Student: What surface of the target does this binder cover?

Tutor: A mostly helical face, rich in leucine and lysine, on a predicted ArsR-family transcription repressor from Mesomycoplasma, possibly just one domain. All structures and binding outcomes here are computed, not measured.

Student: The target's sequence is: MANQKNILKILKILSSKIKLDLIAHLFYCSCNECNVNDLTKIFKISQPNISNNLIWLRRNKVIKYKILKKERFYYLDEKFKEKYGNLISLLIKENQKYFEKLLCTCKNV

The starting minibinder, our initial running best, is: GKLSIKEIAKILRKELRKIIPSTDYEVSVRGFAKLAKFLEKHNLDESDYEKLEKVLEEVLEEVEEAKKKKKKKKKKAA

Here is the predicted structure of the unmutated complex.
């Protein structure tokens, strides 16, 4: 989706449980050490499925990654979080029992 | 039919008021999907999309304010 269609982009994200689950996890992650293997274990979804969704989210500027020791560690794009963070937080709070099981497991914690 | 930007904004606002505060995650997901399809049906320009983003921001503020008022009522009643 082009930048000029941001409302369509957010509606499509919110209509995808996998994408919203990934965003919710990264939203509360206090460390920058969430790679594909970590996410696969947390969500118990195949690595290709997780990777495909991460590719989509990156192309749409929802997430970024940094490379550390040849691994990609994902985090929320700052502009996305600034613009839609309140909406994401509200949706998570209204469905707290569902999301509480998606805790971030950080190496440094 | 072909709807004006004002009519589209009115529909978006009405549906978002129901979807955003929902505590049924499956209902919310389906609601957002229907709204995405609804907007895609229309030939909207960048200015139109900016107006609709403001509608989303306004509804979010409304929901947050309503939620704060409910919490205050429950505290006083308890």
């Amino acid at each position: 989706m082009a930048n000029q269609k941001n409302i369509l982009k957010i509606l499509k994200i919110l209509s995808s449980k996998i994408k919203l689950d990934l965003i919710a996890h990264l939203f509360y992650c206090s460390c920058n050490e969430c790679n594909v293997n970590d996410l696969t274990k947390i969500f118990k979804i195949s690595q290709p499925n997780i990777s495909n969704n991460l590719i989509w989210l990156r192309r749409n500027k929802v997430i970024k990654y940094k490379i550390l020791k040849k691994e990609r560690f994902y985090y929320l794009d700052e502009k996305f979080k600034e613009k839609y963070g309140n909406l994401i937080s509200l949706l998570i709070k209204e469905n707290q029992k569902y999301f509480e099981k998606l805790l971030c497991t950080c190496k440094n914690v | 039919g072909k709807l004006s930007i004002k009519e589209i904004a009115k529909i978006l606002r009405k549906e978002l008021r129901k979807i955003i505060p929902s505590t049924d995650y499956e209902v919310s997901v389906r609601g957002f999907a229907k709204l995405a399809k609804f907007l895609e049906k229309h030939n909207l320009d960048e200015s139109d999309y900016e107006k609709l983003e403001k509608v989303l921001e306004e509804v979010l503020e409304e929901v947050e304010e309503a939620k704060k008022k409910k919490k205050k009522k429950k505290k006083k009643a308890a």

The first trial puts glutamate in place of the binder's Phe32, which contacts target Leu11, Leu14, Ser15 and Leu91, and arginine in place of Lys67, which contacts target Leu90 and Glu94. Is predicted binding about equal?

Tutor: No, it is far worse. Glu32 loses target Leu91, while Arg67 loses the Glu94 salt bridge and nears the like-charged Lys93. Burying charge among leucines is probably costly, but either edit could contribute.

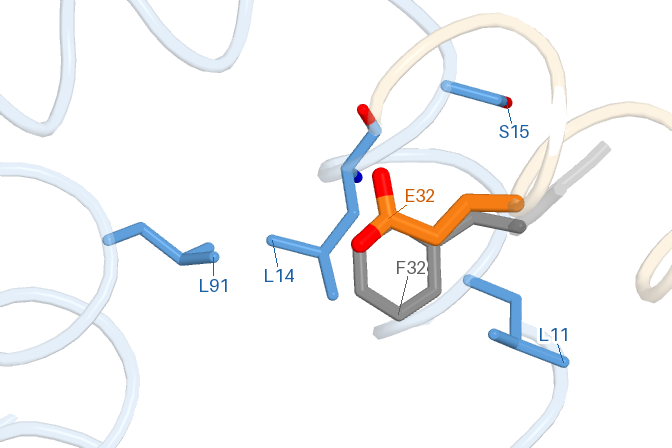
Glutamate in place of Phe32 near target Leu11, Leu14, Ser15 and Leu91, with the old side chain gray, the new orange and the target blue. Each close-up shows one of several predicted models, with close polar atoms joined by dashes; the text counts only contacts that most of the models share.

Student: Aspartate in place of Glu50, which has no steady target contact: help, hindrance or neither?

Tutor: Neither, by prediction. Aspartate makes no steady contact either.

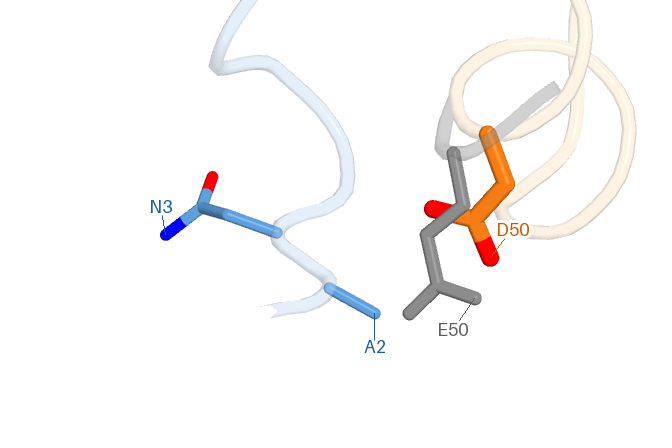
Aspartate in place of Glu50, with target Ala2 and Asn3.

Student: Leu39 rests against target Ile7 and Leu11. True or false: isoleucine in its place weakens predicted binding.

Tutor: False, it holds about level. Isoleucine meets target Leu8 instead, apparently trading one hydrophobic contact for another.

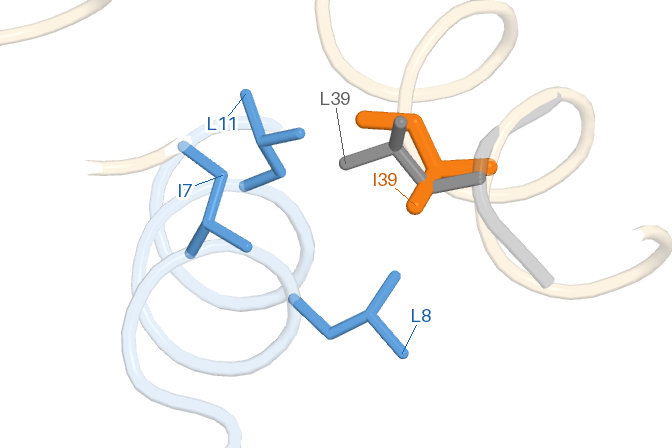
Isoleucine in place of Leu39, with target Ile7, Leu8 and Leu11.

Student: Glu64 grazes target Asn86. With lysine in its place, is predicted binding about equal?

Tutor: Yes. Lysine also just grazes Asn86, so charge seems unimportant here. We still keep the starting design.

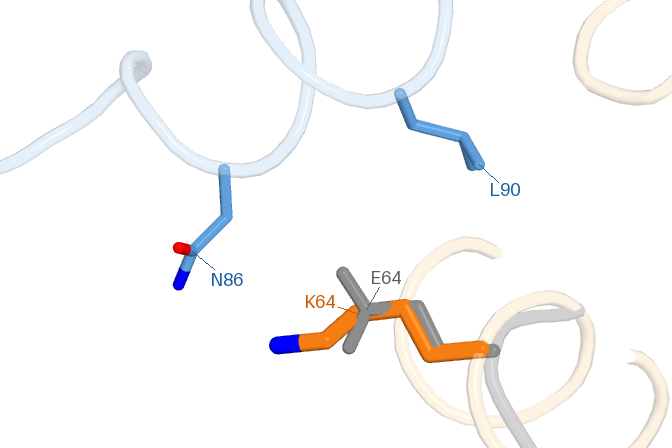
Lysine in place of Glu64, with target Asn86 and Leu90.

Student: What's your verdict on leucine in place of Ile20, which contacts target Leu87, plus arginine in place of Val29, which contacts target Ser15 and Lys17?

Tutor: A predicted help, and both edits enter the running best. Arg29 keeps those contacts and hydrogen-bonds to Ser15's backbone. The binder's Leu20 only brushes target Leu87, Leu90 and Glu94, and its Glu26 loses a salt bridge to target Lys17. The new bond may help, but neither edit can be credited alone.

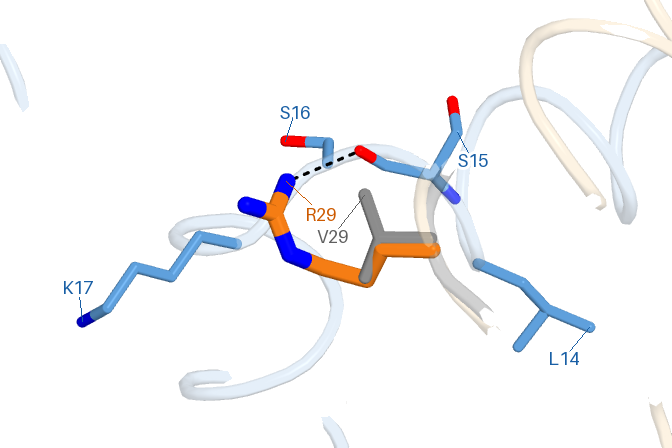
Arginine in place of Val29, with target Ser15 and Lys17.

Student: Tyr49 lies against target Lys5 and Ile7. True or false: lysine in its place lowers predicted affinity.

Tutor: False, it is about the same. Lysine lies against target Asn6 and Ile7, its carbon chain perhaps standing in for the ring.

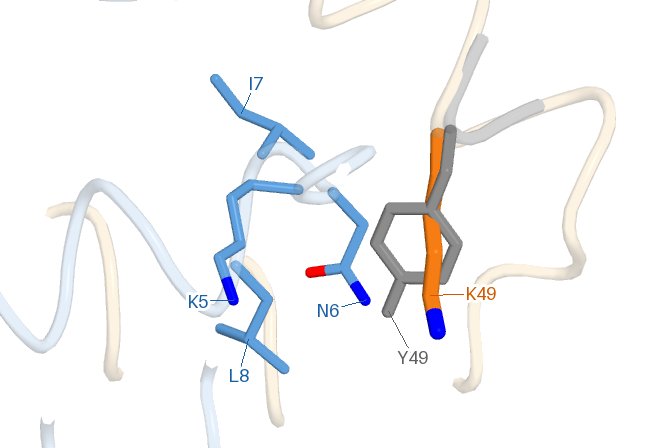
Lysine in place of Tyr49, with target Lys5, Asn6 and Ile7.

Student: Now methionine in place of the binder's lightly engaged Leu20, and phenylalanine in place of Tyr25, which contacts target Leu20, Asn95, Tyr98 and Phe99 and hydrogen-bonds to Asp21. Is predicted binding unchanged?

Tutor: No, it is worse. Met20 settles against target Leu87. Phe25 keeps the packing but lacks the hydroxyl for bonding to Asp21. Which edit hurts is unresolved.

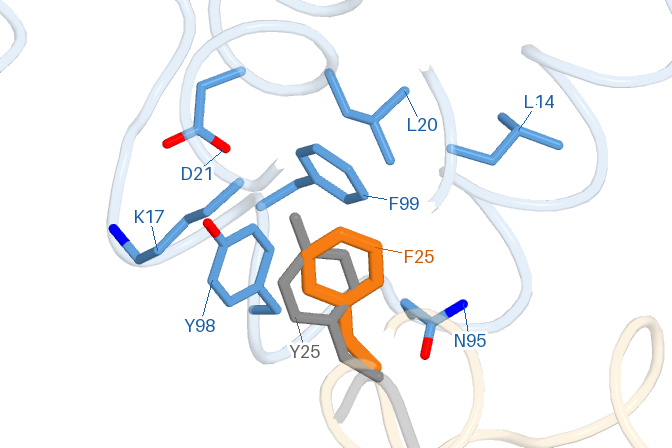
Phenylalanine in place of Tyr25, with target Leu20, Asp21, Tyr98 and Phe99.

Student: Does isoleucine in place of Val63, which skims target Leu90, help or hinder?

Tutor: Neither, in the prediction. Isoleucine presses on Leu90, but the binder's Leu60 and Lys67 lose contact with it, perhaps cancelling the gain.

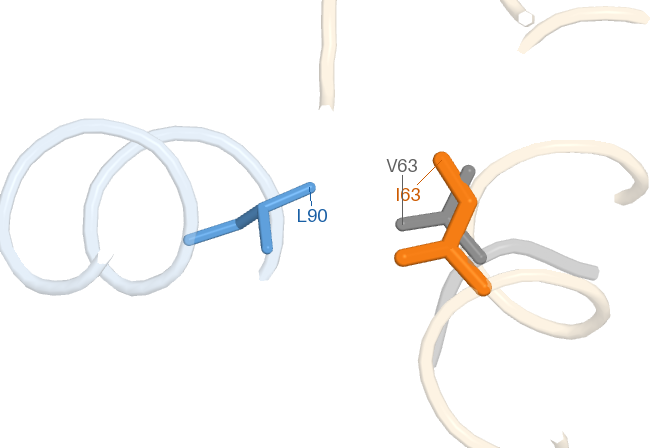
Isoleucine in place of Val63, with target Leu90.

Student: Leu39 currently contacts target Ile7. True or false: asparagine in its place weakens predicted binding.

Tutor: True, by a wide margin. Asparagine loses Ile7 and scarcely reaches target Leu8 and Leu11. Since isoleucine is tolerated, this spot probably needs a hydrophobic side chain.

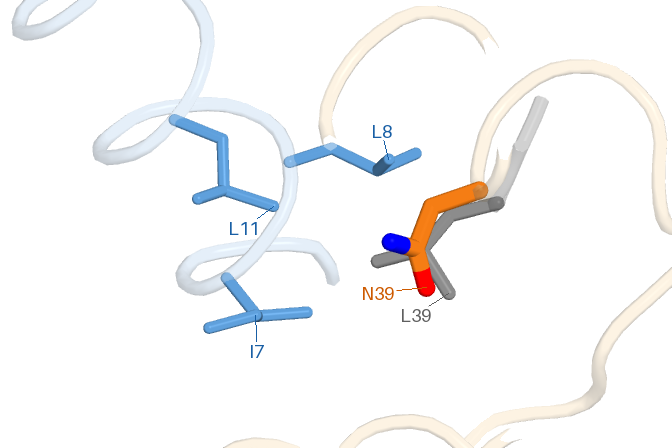
Asparagine in place of Leu39, with target Ile7, Leu8 and Leu11.

Student: Take aspartate in place of Leu35, which contacts target Leu11, and asparagine in place of Glu40, which contacts target Leu8 and pairs with Lys12. Does predicted binding match the running best?

Tutor: No, it falls far below. Asp35 sets a charge against Leu11, and Asn40 gives up the salt bridge. Either could be costly.

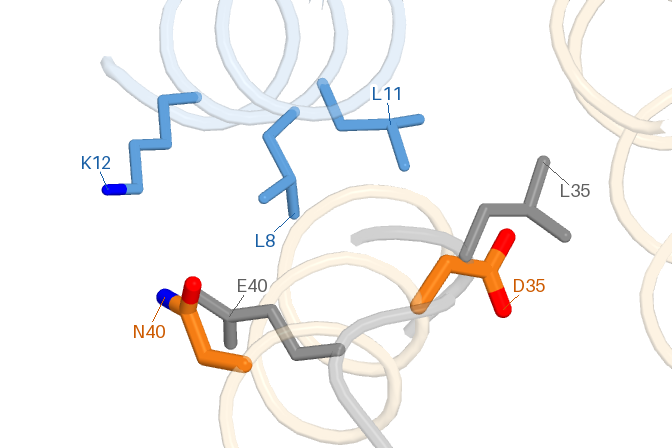
Aspartate in place of Leu35 and asparagine in place of Glu40, with target Leu8, Leu11 and Lys12.

Student: And your verdict on aspartate alone in place of Glu40, the partner of target Leu8 and Lys12?

Tutor: No real predicted change. Aspartate keeps the Leu8 contact and the salt bridge, so a shorter acid seems sufficient.

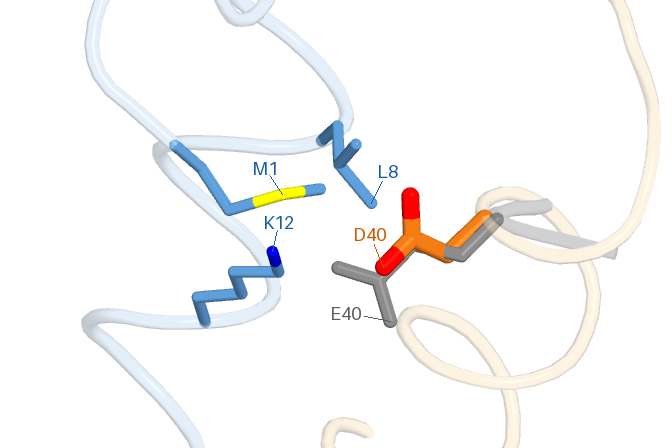
Aspartate in place of Glu40, with target Leu8 and Lys12.

Student: Arg29 bonds to target Ser15 and contacts Lys17. True or false: alanine in its place reduces predicted affinity.

Tutor: False, it stays about level. Alanine only touches Ser15, while the binder's Ser22 and Asp24 gain backbone hydrogen bonds to target Asn95. These may compensate, or arginine's bond may matter little. Arg29 stays.

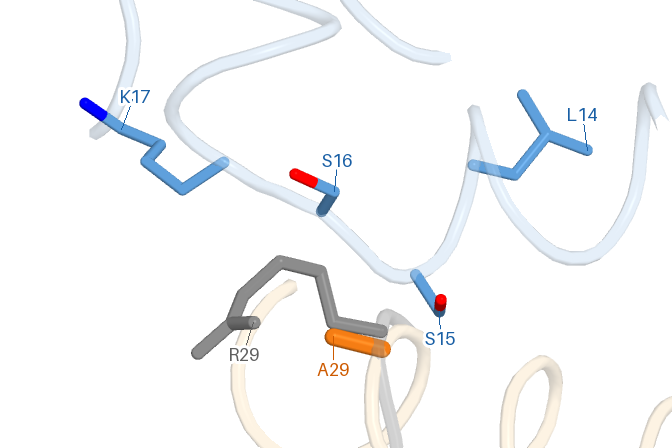
Alanine in place of Arg29, with target Ser15 and Lys17.

Student: Glu53 hydrogen-bonds to target Tyr84 and Ile7's backbone and pairs with Lys83; Lys67 contacts target Leu90 and pairs with Glu94. With isoleucine in place of Glu53 and threonine in place of Lys67, is predicted binding about equal?

Tutor: No, it is weaker. Ile53 merely rests against target Asn6 and Ile7, and Thr67 has no steady contact. The lost polar bonds probably matter, though the edits' shares are unknown.

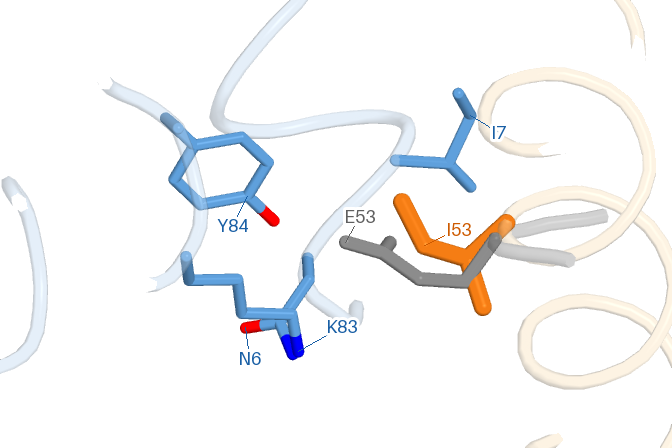
Isoleucine in place of Glu53, with target Asn6, Ile7, Lys83 and Tyr84.

Student: How about glutamate in place of Arg29, beside target Ser15 and Lys17, with leucine in place of Phe32, among target Leu11, Leu14, Ser15 and Leu91?

Tutor: A large predicted hindrance. Glu29 touches only Ser15, and Leu32 loses Leu11 and Leu91. Alanine's tolerance at 29 makes the missing ring a suspect, but the new negative charge could also hurt.

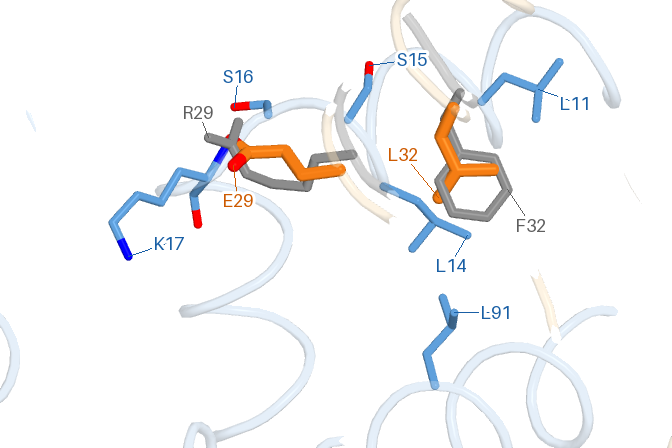
Glutamate in place of Arg29 and leucine in place of Phe32, with target Leu11, Ser15, Lys17 and Leu91.

Student: Tyr25 contacts target Leu20, Asn95, Tyr98 and Phe99 and bonds to Asp21. True or false: isoleucine in its place weakens predicted binding.

Tutor: False, it improves, and Ile25 joins the running best. It keeps that packing and a backbone hydrogen bond to Asn95, and the binder's Asp24 also bonds to Asn95. The Asp21 bond goes, so it appears dispensable. A compact side chain may simply fit better.

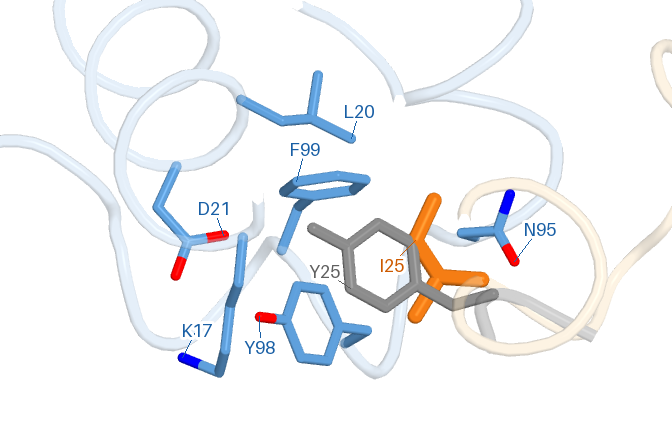
Isoleucine in place of Tyr25, with target Leu20, Asn95, Tyr98 and Phe99.

Student: Next is tryptophan in place of Leu35, against target Leu11, and asparagine in place of Leu60, against target Asn86, Leu87 and Leu90. Is predicted binding about equal?

Tutor: No, it is worse. Tryptophan hardly reaches Leu11 despite its bulk, and asparagine keeps only Leu87. Lost hydrophobic packing at either site could explain it.

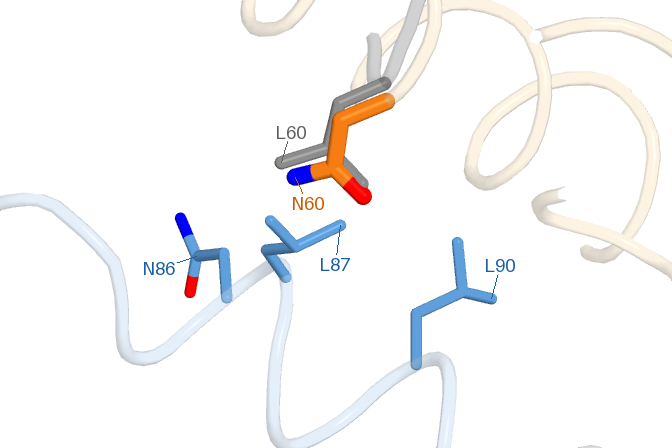
Asparagine in place of Leu60, with target Asn86, Leu87 and Leu90.

Student: Glutamine in place of Glu64, at the fringe of target Asn86: help or hindrance?

Tutor: Neither, as modelled. The contact remains marginal, as with lysine.

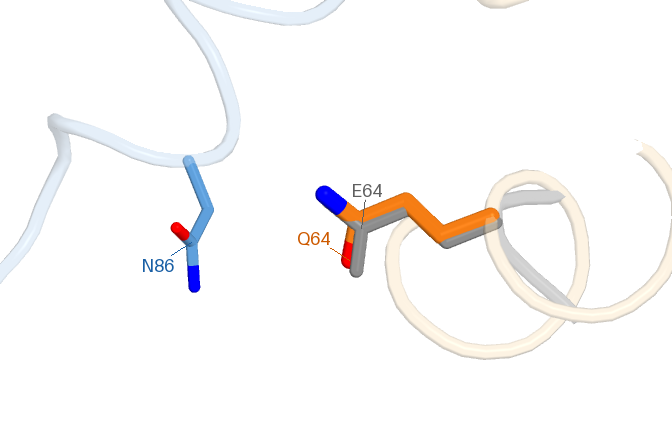
Glutamine in place of Glu64, with target Asn86.

Student: Pair glutamine in place of Glu64, near target Asn86, with aspartate in place of Glu46, which contacts target Gln4. True or false: predicted binding drops.

Tutor: False, it is much the same. Gln64 still grazes Asn86, and Asp46 loses Gln4, a contact that seems expendable.

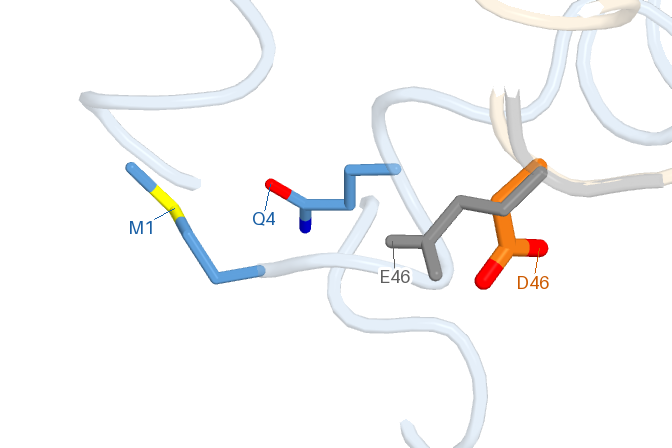
Aspartate in place of Glu46, with target Met1 and Gln4.

Student: Which design is best overall?

Tutor: The one with leucine in place of Ile20, isoleucine in place of Tyr25 and arginine in place of Val29. It is predicted to bind better than the start, with a confidently modelled interface.

Its sequence is: GKLSIKEIAKILRKELRKILPSTDIEVSRRGFAKLAKFLEKHNLDESDYEKLEKVLEEVLEEVEEAKKKKKKKKKKAA

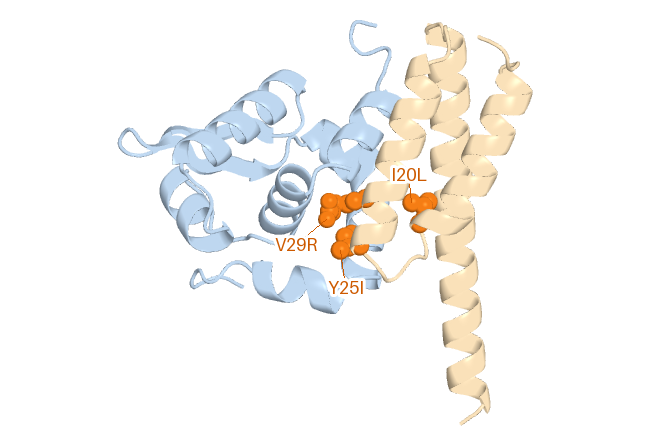
The final complex, with the target pale blue, the binder pale orange and side chains that differ from the start as orange spheres.

Student: So what does this target want from a binder?

Tutor: The predictions favor hydrophobic side chains along the binder's second and third helices: isoleucine at 25 against target Leu20, Tyr98 and Phe99, and leucine or isoleucine at 39 near target Ile7 and Leu8. They also favor keeping Phe32 and Leu35 against target Leu11, and Leu60 against target Leu87 and Leu90, though that evidence comes only from paired edits.

With the same caution, they favor complementary charges around this core: an acid at 40 for target Lys12, Glu53 for target Lys83 and Tyr84, and Lys67 for target Glu94. Binder positions 46, 49, 50, 63 and 64 tolerate the changes tried, and 29 accepts arginine or alanine.

They argue against a polar side chain at 39 and, less directly, against acids at 32 or 35, shrinking Phe32, tryptophan at 35, asparagine at 60 and giving up those salt bridges.